A phenylalanine on one helix of the Rhodobacterales LPS-assembly lipoprotein was the landmark of this site, contacted by both helices of a 66-residue minibinder. The binder also lay along the target's largely hydrophobic N-terminal helices. All structures and binding outcomes here came from a prediction model, and none was measured.

Target sequence: MWWRRATEALVGWVKPNLRRATRWVAPALLLAACGFAPLYGPGGPGDTLHGQIEIAEPTTENEFEFVARVETRLGRAAAAPMRLDYTITTRSDGLAITADQETQRYNLIGEVRYQVTDTTTGNVLSTGQTNSFTSFSATGTTVATTTAERDARKRLMVILADQAVTHLLASAETFLP

Starting binder: GPIPAVKIRFLAKLSRKVDELLRKVEEVRREMDRGGHASEAQERRFEELFRQVFDTMQQVENVANQ

Folding the sequences together gives this model.
């Protein structure tokens, strides 16, 4: 039965690699449950929104990168007076490379639409949209191109997050109590 | 440097997704064992589940390493 062998091979590959990649996660979650979760390098002491906004949990790798950067700037808050929700979209546009044919480039274009709500009333306090782009080279091997695309996506998420934070800070007087 | 709290939570989510996908693989495997063969539909589902496991493990690697 080929499917039994395939299943055994899959499990034999997954379990040790998953354990190796995540061995520190369970201890860290236990510390967080006790209220000692590390609050690393949040936005500076003069940041008016620090600790004031709970950020929706990410569900994709792009969202992970976006949220990680926002939390670096604004800090993490588990029971905040405000909540940030977001939608991230991206697309790739190929650039026409003339007769050389040895070089292709792509623009990776991204947009974040966000809203801030009052967690008590549910009222929308602020909305906004940011957009930006990065580019990457599609020359070379498939692995090199995939790596370049992933790095470009990470850079794009950081740019969009910084824009969103800047917009929130610039407009904070209009929606803070 | 320090590990962002969102990285910990997201890795935990991915780990749970891998575990759920492995349970689904085991369910399809048991169905094929009971029948003594794999139908075309079972083969497609088995292959799709394998692809999802590989994709999710790649995400685990990407997030865990940076």
């Amino acid at each position: 039965m080929w499917w039994r062998r395939a299943t055994e091979a899959l499990v034999g590959w997954v379990k040790p690699n998953l354990r190796r990649a995540t061995r520190w996660v369970a201890p860290a979650l236990l510390l967080a449950a006790c209220g000692f979760a590390p609050l690393y390098g949040p936005g500076g002491p003069g940041d008016t929104l620090h600790g004031q906004i709970e950020i929706a949990e990410p569900t994709t790798e792009n969202e992970f990168e976006f949220v990680a950067r926002v939390e670096t700037r604004l800090g993490r808050a588990a029971a905040a007076p405000m909540r940030l929700d977001y939608t991230i979209t991206t697309r790739s546009d190929g650039l026409a490379i003339t007769a050389d044919q040895e070089t292709q480039r792509y623009n990776l274009i991204g947009e974040v639409r966000y809203q801030v709500t009052d967690t008590t009333t549910g009222n929308v306090l602020s909305t906004g949209q940011t957009n930006s782009f990065t580019s990457f080279s599609a020359t070379g091997t498939t692995v090199a191109t995939t790596t370049a695309e992933r790095d470009a996506r990470k850079r794009l998420m950081v740019i969009l997050a910084d824009q969103a934070v800047t917009h929130l800070l610039a407009s904070a007087e209009t929606f803070l109590p | 440097g320090p590990i962002p709290a969102v990285k910990i939570r997201f890795l935990a989510k991915l780990s749970r997704k891998v575990d759920e996908l492995l349970r689904k693989v085991e369910e399809v495997r048991r169905e094929m064992d009971r029948g003594g063969h794999a139908s075309e539909a079972q083969e497609r589902r088995f292959e799709e589940l394998f692809r999802q496991v590989f994709d999710t493990m790649q995400q685990v690697e990407n997030v865990a390493n940076q």

Each variant was built on the best design so far, called the template, and compared with it.

The first mutation was V6A, in helix 1, where the valine sat against the target's P58, F64, V67 and A68. At a first pass, it seemed to hurt predicted binding badly. The model could not place the variant reliably, perhaps because alanine was too small to fill this hydrophobic patch.

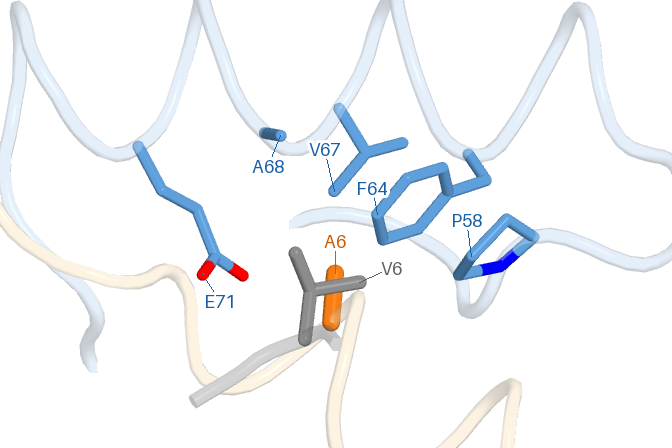
V6A overlaid on the template's pose near target P58, F64, V67 and A68, with the old side chain gray, the new one orange and target residues blue. Each close-up shows one of several predicted models, with close polar atoms joined by dashes; a bond that most other predictions lack is treated as absent in the text.

A12R replaced a helix 1 alanine that grazed the target's V25 and L29. With it introduced, modelled binding held about steady. The arginine leaned on target L29, and binder N62 gained a hydrogen bond to target E61. This peripheral position apparently had room for a long side chain but little use for it, and the template stayed.

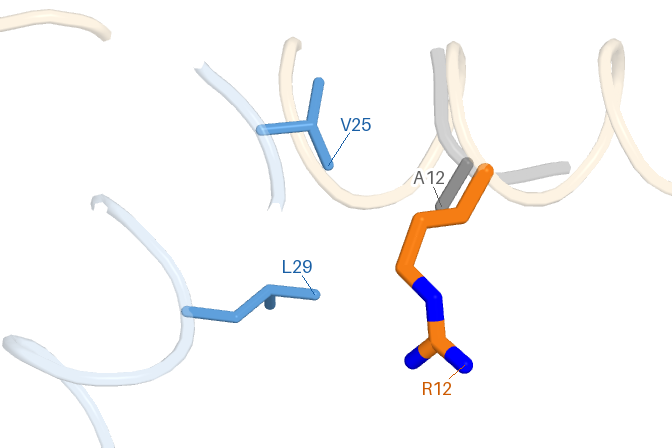
A12R beside target V25 and L29.

K13E reversed the charge of a helix 1 lysine that brushed the target's P58 and T59. Of the template and this variant, the template was predicted to bind better. The pose shifted: binder V6 left target P58, F64 and V67 for P45, while binder F10 picked up target L39 and L169. The glutamate only skimmed target L39. A negative charge may have been unwelcome near the target's acidic E57 and E61.

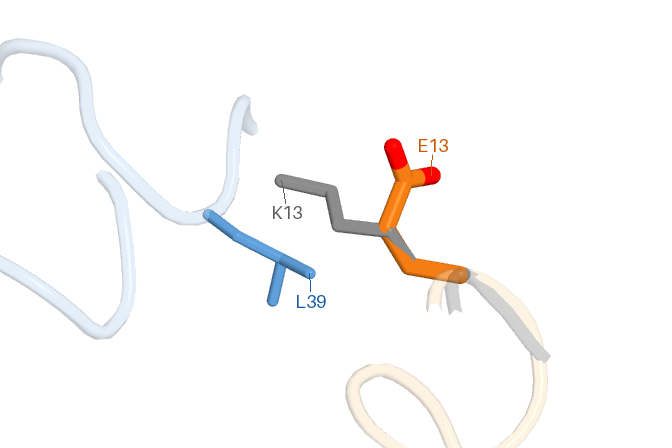
K13E near target L39, with the old binder overlaid on the new pose.

L11F enlarged a helix 1 leucine that rested on the target's W24 and V25. Per the model, binding moved sharply downward. No dependable pose emerged, and a rigid ring may simply have been too bulky for the space.

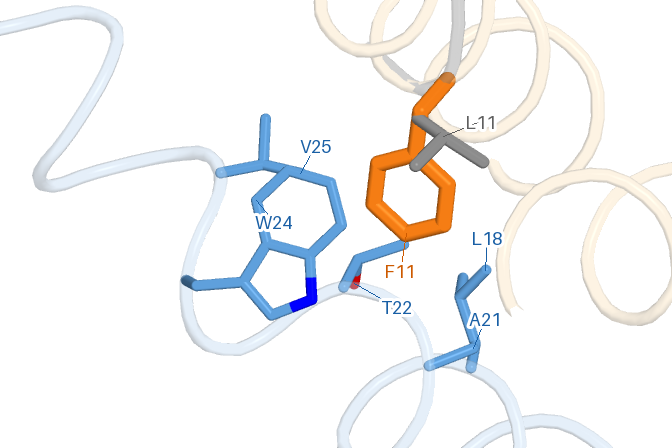
L11F overlaid on the template's pose, near target W24 and V25.

K7M removed the charge from a helix 1 lysine lying against the target's W24 and F64. The resulting complex was likely far looser than the template's, and its arrangement was uncertain. Lysine can offer aromatic rings both a hydrocarbon stem and a positive tip, so the tip may have mattered.

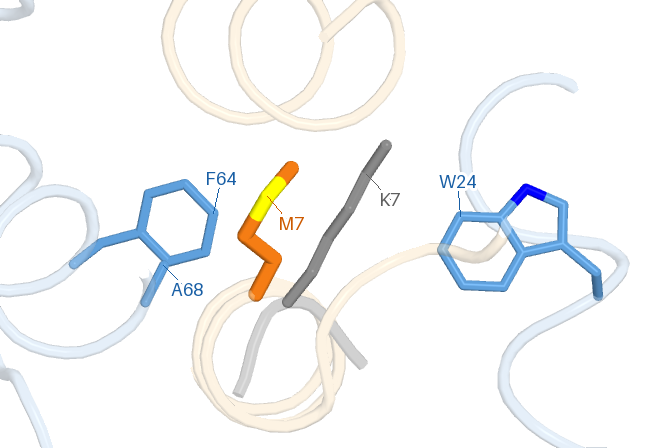
K7M overlaid on the template's pose, near target W24 and F64.

F10R changed the helix 1 phenylalanine that covered the target's P58, T59, T60, E61 and F64. Following this mutation, the binder was predicted to bind much more weakly. The model settled on no convincing pose. Although arginine might have paired with target E61, the broad nonpolar ring was probably worth more.

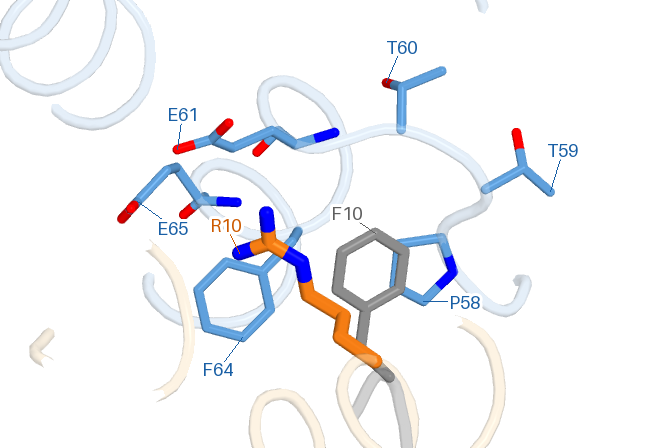
F10R overlaid on the template's pose, near target P58, T59, T60, E61 and F64.

Q59R altered a helix 2 glutamine in faint contact with the target's E61. On a quick look, it appeared to damage predicted binding severely. The variant could not be positioned with confidence, and the glutamine's slight contact did not explain so large an effect.

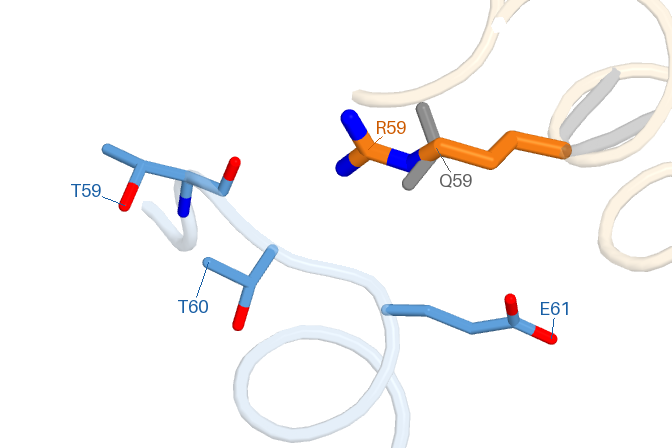
Q59R overlaid on the template's pose, near target T59, T60 and E61.

F50M swapped out a helix 2 phenylalanine seated on the target's A6 and L10. Introducing it gave much looser computed binding, with no trustworthy pose. Methionine is also hydrophobic, so the ring's size and flat shape probably counted.

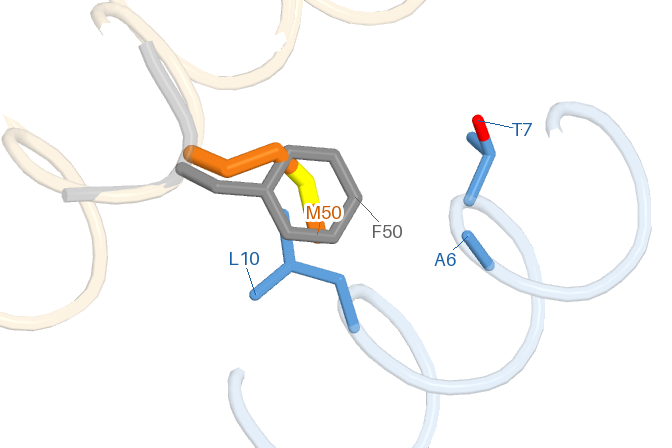
F50M overlaid on the template's pose, near target A6, T7 and L10.

F50Y added a hydroxyl to that same ring over target A6 and L10. Between the two designs, the model preferred the template. The variant's placement was again unresolved, and a polar group may have fitted poorly on this greasy surface.

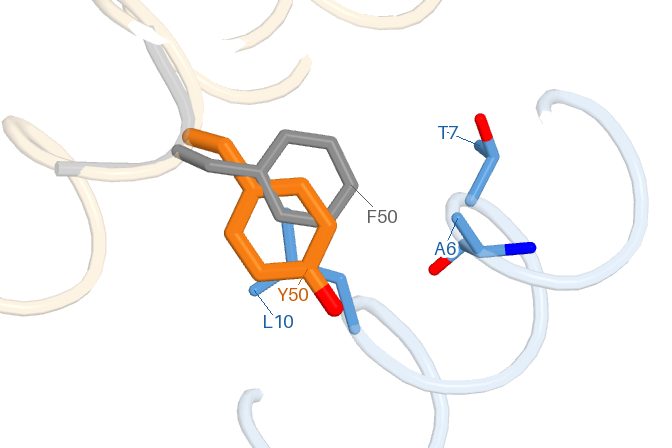
F50Y overlaid on the template's pose, near target A6, T7 and L10.

A5S changed an alanine in the loop before helix 1, which lightly touched the target's R76. According to the model, binding moved upward, and this variant became the template. The serine only grazed target E71 and R76, but its neighbors rearranged. Binder I3 moved from target W24 to R76, binder P2 and P4 reached target A37 and L29 respectively, and binder R9 stopped resting on target R76. Serine often caps the start of a helix, so it may have helped by shaping the loop.

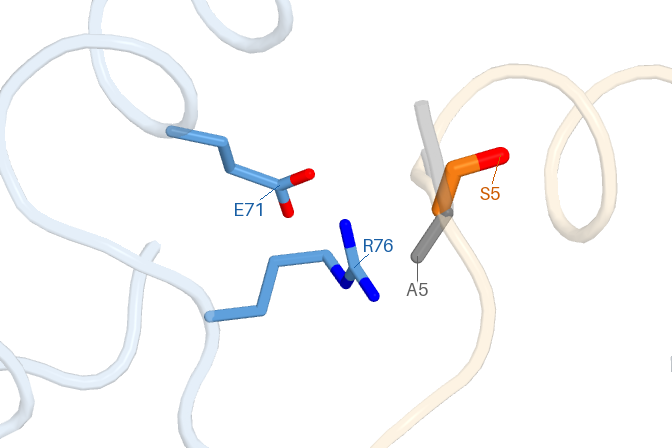
A5S beside target E71 and R76.

G1M gave a side chain to the binder's first residue, a glycine that skirted the target's R76 and A78. This complex was likely tighter than the template's, and the variant took over as template, now carrying G1M and A5S. The methionine made only glancing contact with target R76, A77 and A78, too little to account clearly for the gain.

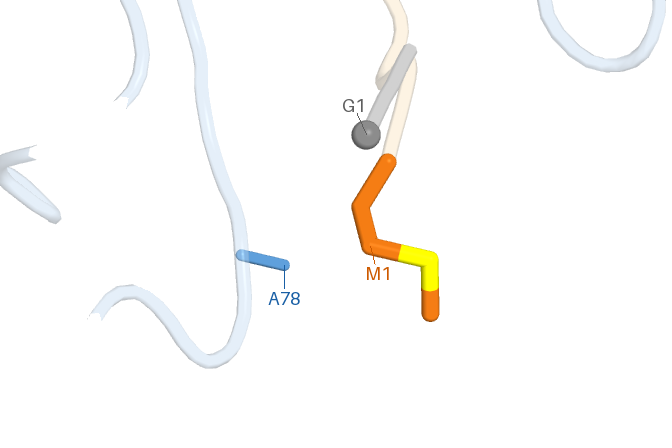
G1M beside target A78.

V6A was then tried on this template, where the valine touched target P58, F64, V67, A68 and E71 and made a backbone hydrogen bond to E71. After the mutation, the binder was expected to bind far more weakly. The alanine kept only target F64 and A68, supporting the idea that valine's branches were needed to fill the patch.

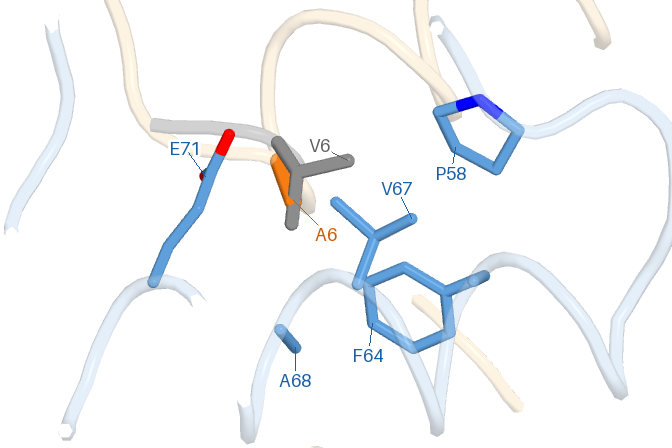
V6A among target P58, F64, V67, A68 and E71.

D55S replaced a helix 2 aspartate that had no consistent contact with the target. At first pass, it seemed about neutral for predicted binding. The serine made no lasting contact either, as expected for a position off the interface, and the template was kept.

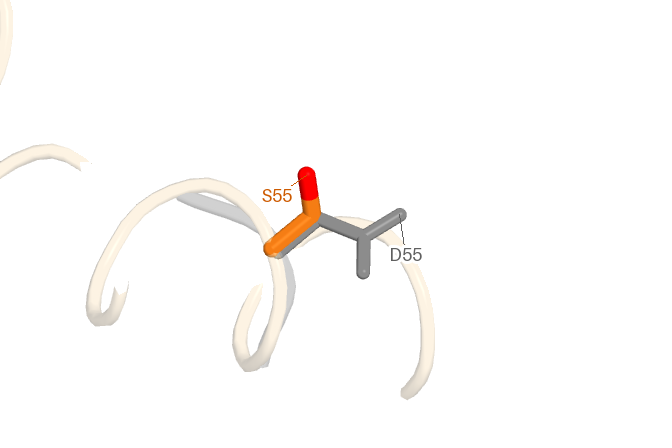
D55S, with no target residue close enough to be drawn.

S5A restored alanine in place of the loop serine that grazed target E71 and R76, leaving the binder's M1 in place. Once it was introduced, modelled binding was much looser. The alanine settled against target R76, but binder I3 lost its contact and backbone hydrogen bond there and returned to target W24, while binder P4 left target L29. Added contacts from binder K7 to target W24 and binder F10 to target E61 evidently did not compensate. This reversal strengthened the inference that serine organized the loop.

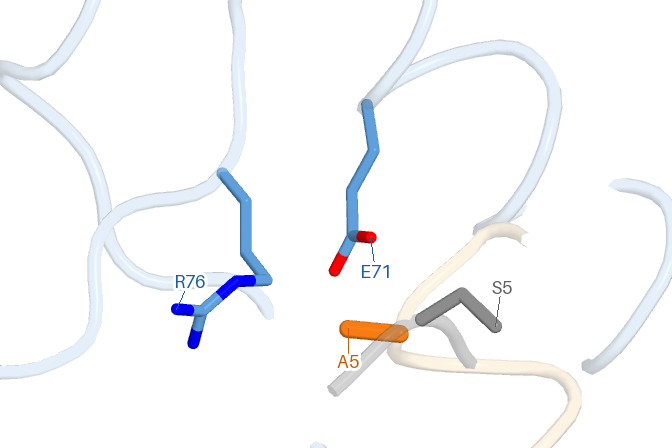
S5A beside target E71 and R76.

M32I put a branched side chain in place of a helix 1 methionine lying on the target's W3. Of the template and the variant, neither was clearly the better predicted binder, so the template remained. Isoleucine still met target W3, although binder A38 lost touch with it and binder F46 with target A6. Either hydrophobic side chain seemed adequate here.

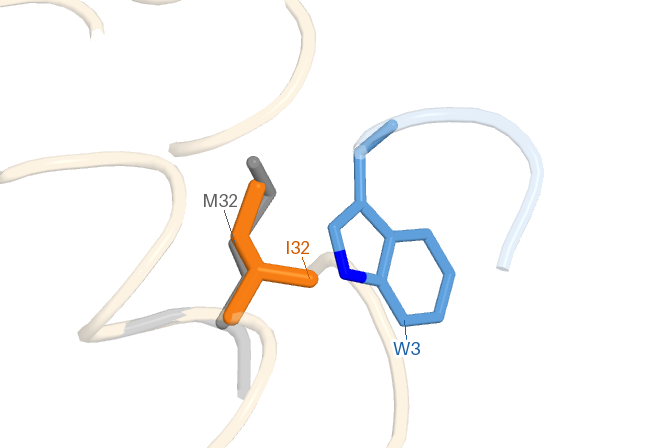
M32I beside target W3.

F50Y was revisited on the current template, whose phenylalanine still sat on target A6 and L10. By the model's estimate, binding fell steeply. The tyrosine kept those contacts and hydrogen-bonded to the backbone of target A6, but binder F54 lost target L10. Making room for the hydroxyl may have disturbed the neighboring packing. Together with F50M, this suggested a site closely fitted to phenylalanine.

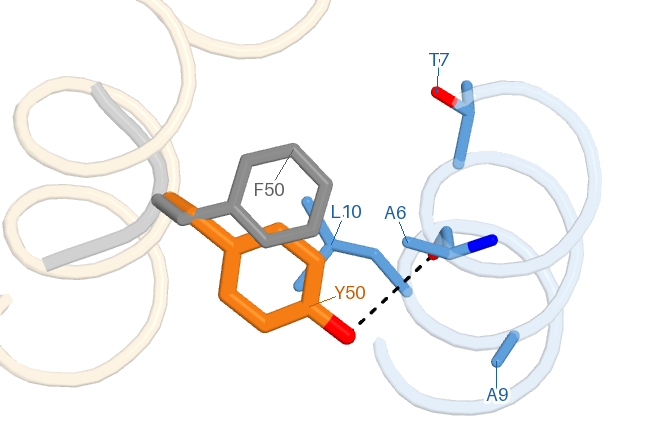
F50Y near target A6, T7, A9 and L10.

V60M lengthened a helix 2 valine that rested on the target's L18. The complex bearing it was likely looser than the template's. Methionine still reached target L18, while binder F46, farther along the helix, lost target A6. The longer side chain may have nudged helix 2 out of position.

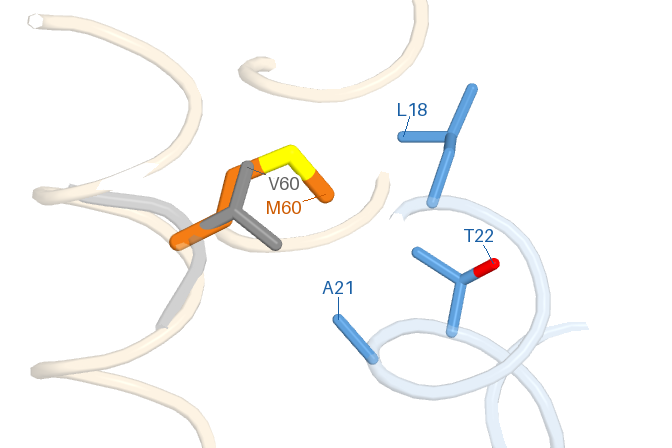
V60M near target L18, A21 and T22.

The best design overall was the starting binder with G1M and A5S. It was predicted to bind far better than the start, and the model was confident of its interface.

Final binder: MPIPSVKIRFLAKLSRKVDELLRKVEEVRREMDRGGHASEAQERRFEELFRQVFDTMQQVENVANQ

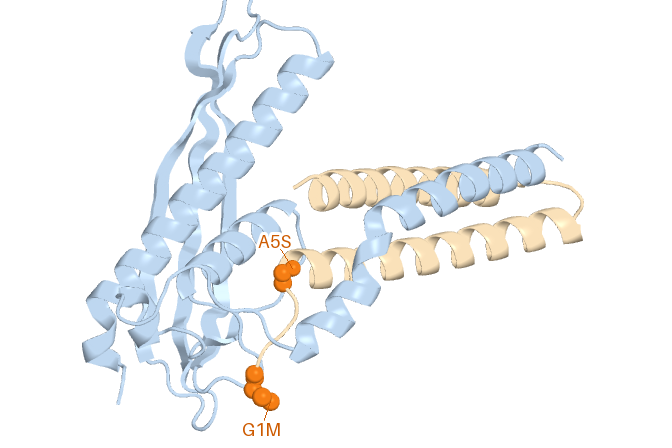
The final complex, with the target pale blue, the binder pale orange and the side chains that differ from the start as orange spheres.

For this target, the predictions favored closely fitted hydrophobic side chains on two surfaces. Around target P58 and F64, they favored a branched valine at binder position 6, lysine at 7 and an aromatic ring at 10. Along the target's N-terminal helices, they favored leucine at binder position 11 against V25, phenylalanine at 50 against A6 and L10, and a compact valine at 60 against L18. Binder R9 formed salt bridges with target E57 and E71 in both the starting and final models, though it was never varied.

The predicted gains came from the binder's N-terminal loop, with methionine at 1 and serine at 5, the latter apparently steering binder I3 onto target R76. Binder positions 12, 32 and 55 tolerated the substitutions tried. The predictions argued against shrinking binder V6, enlarging L11 or V60, removing the charge of K7, replacing the ring of F10 or F50, adding a hydroxyl to F50, and placing glutamate at 13 or arginine at 59.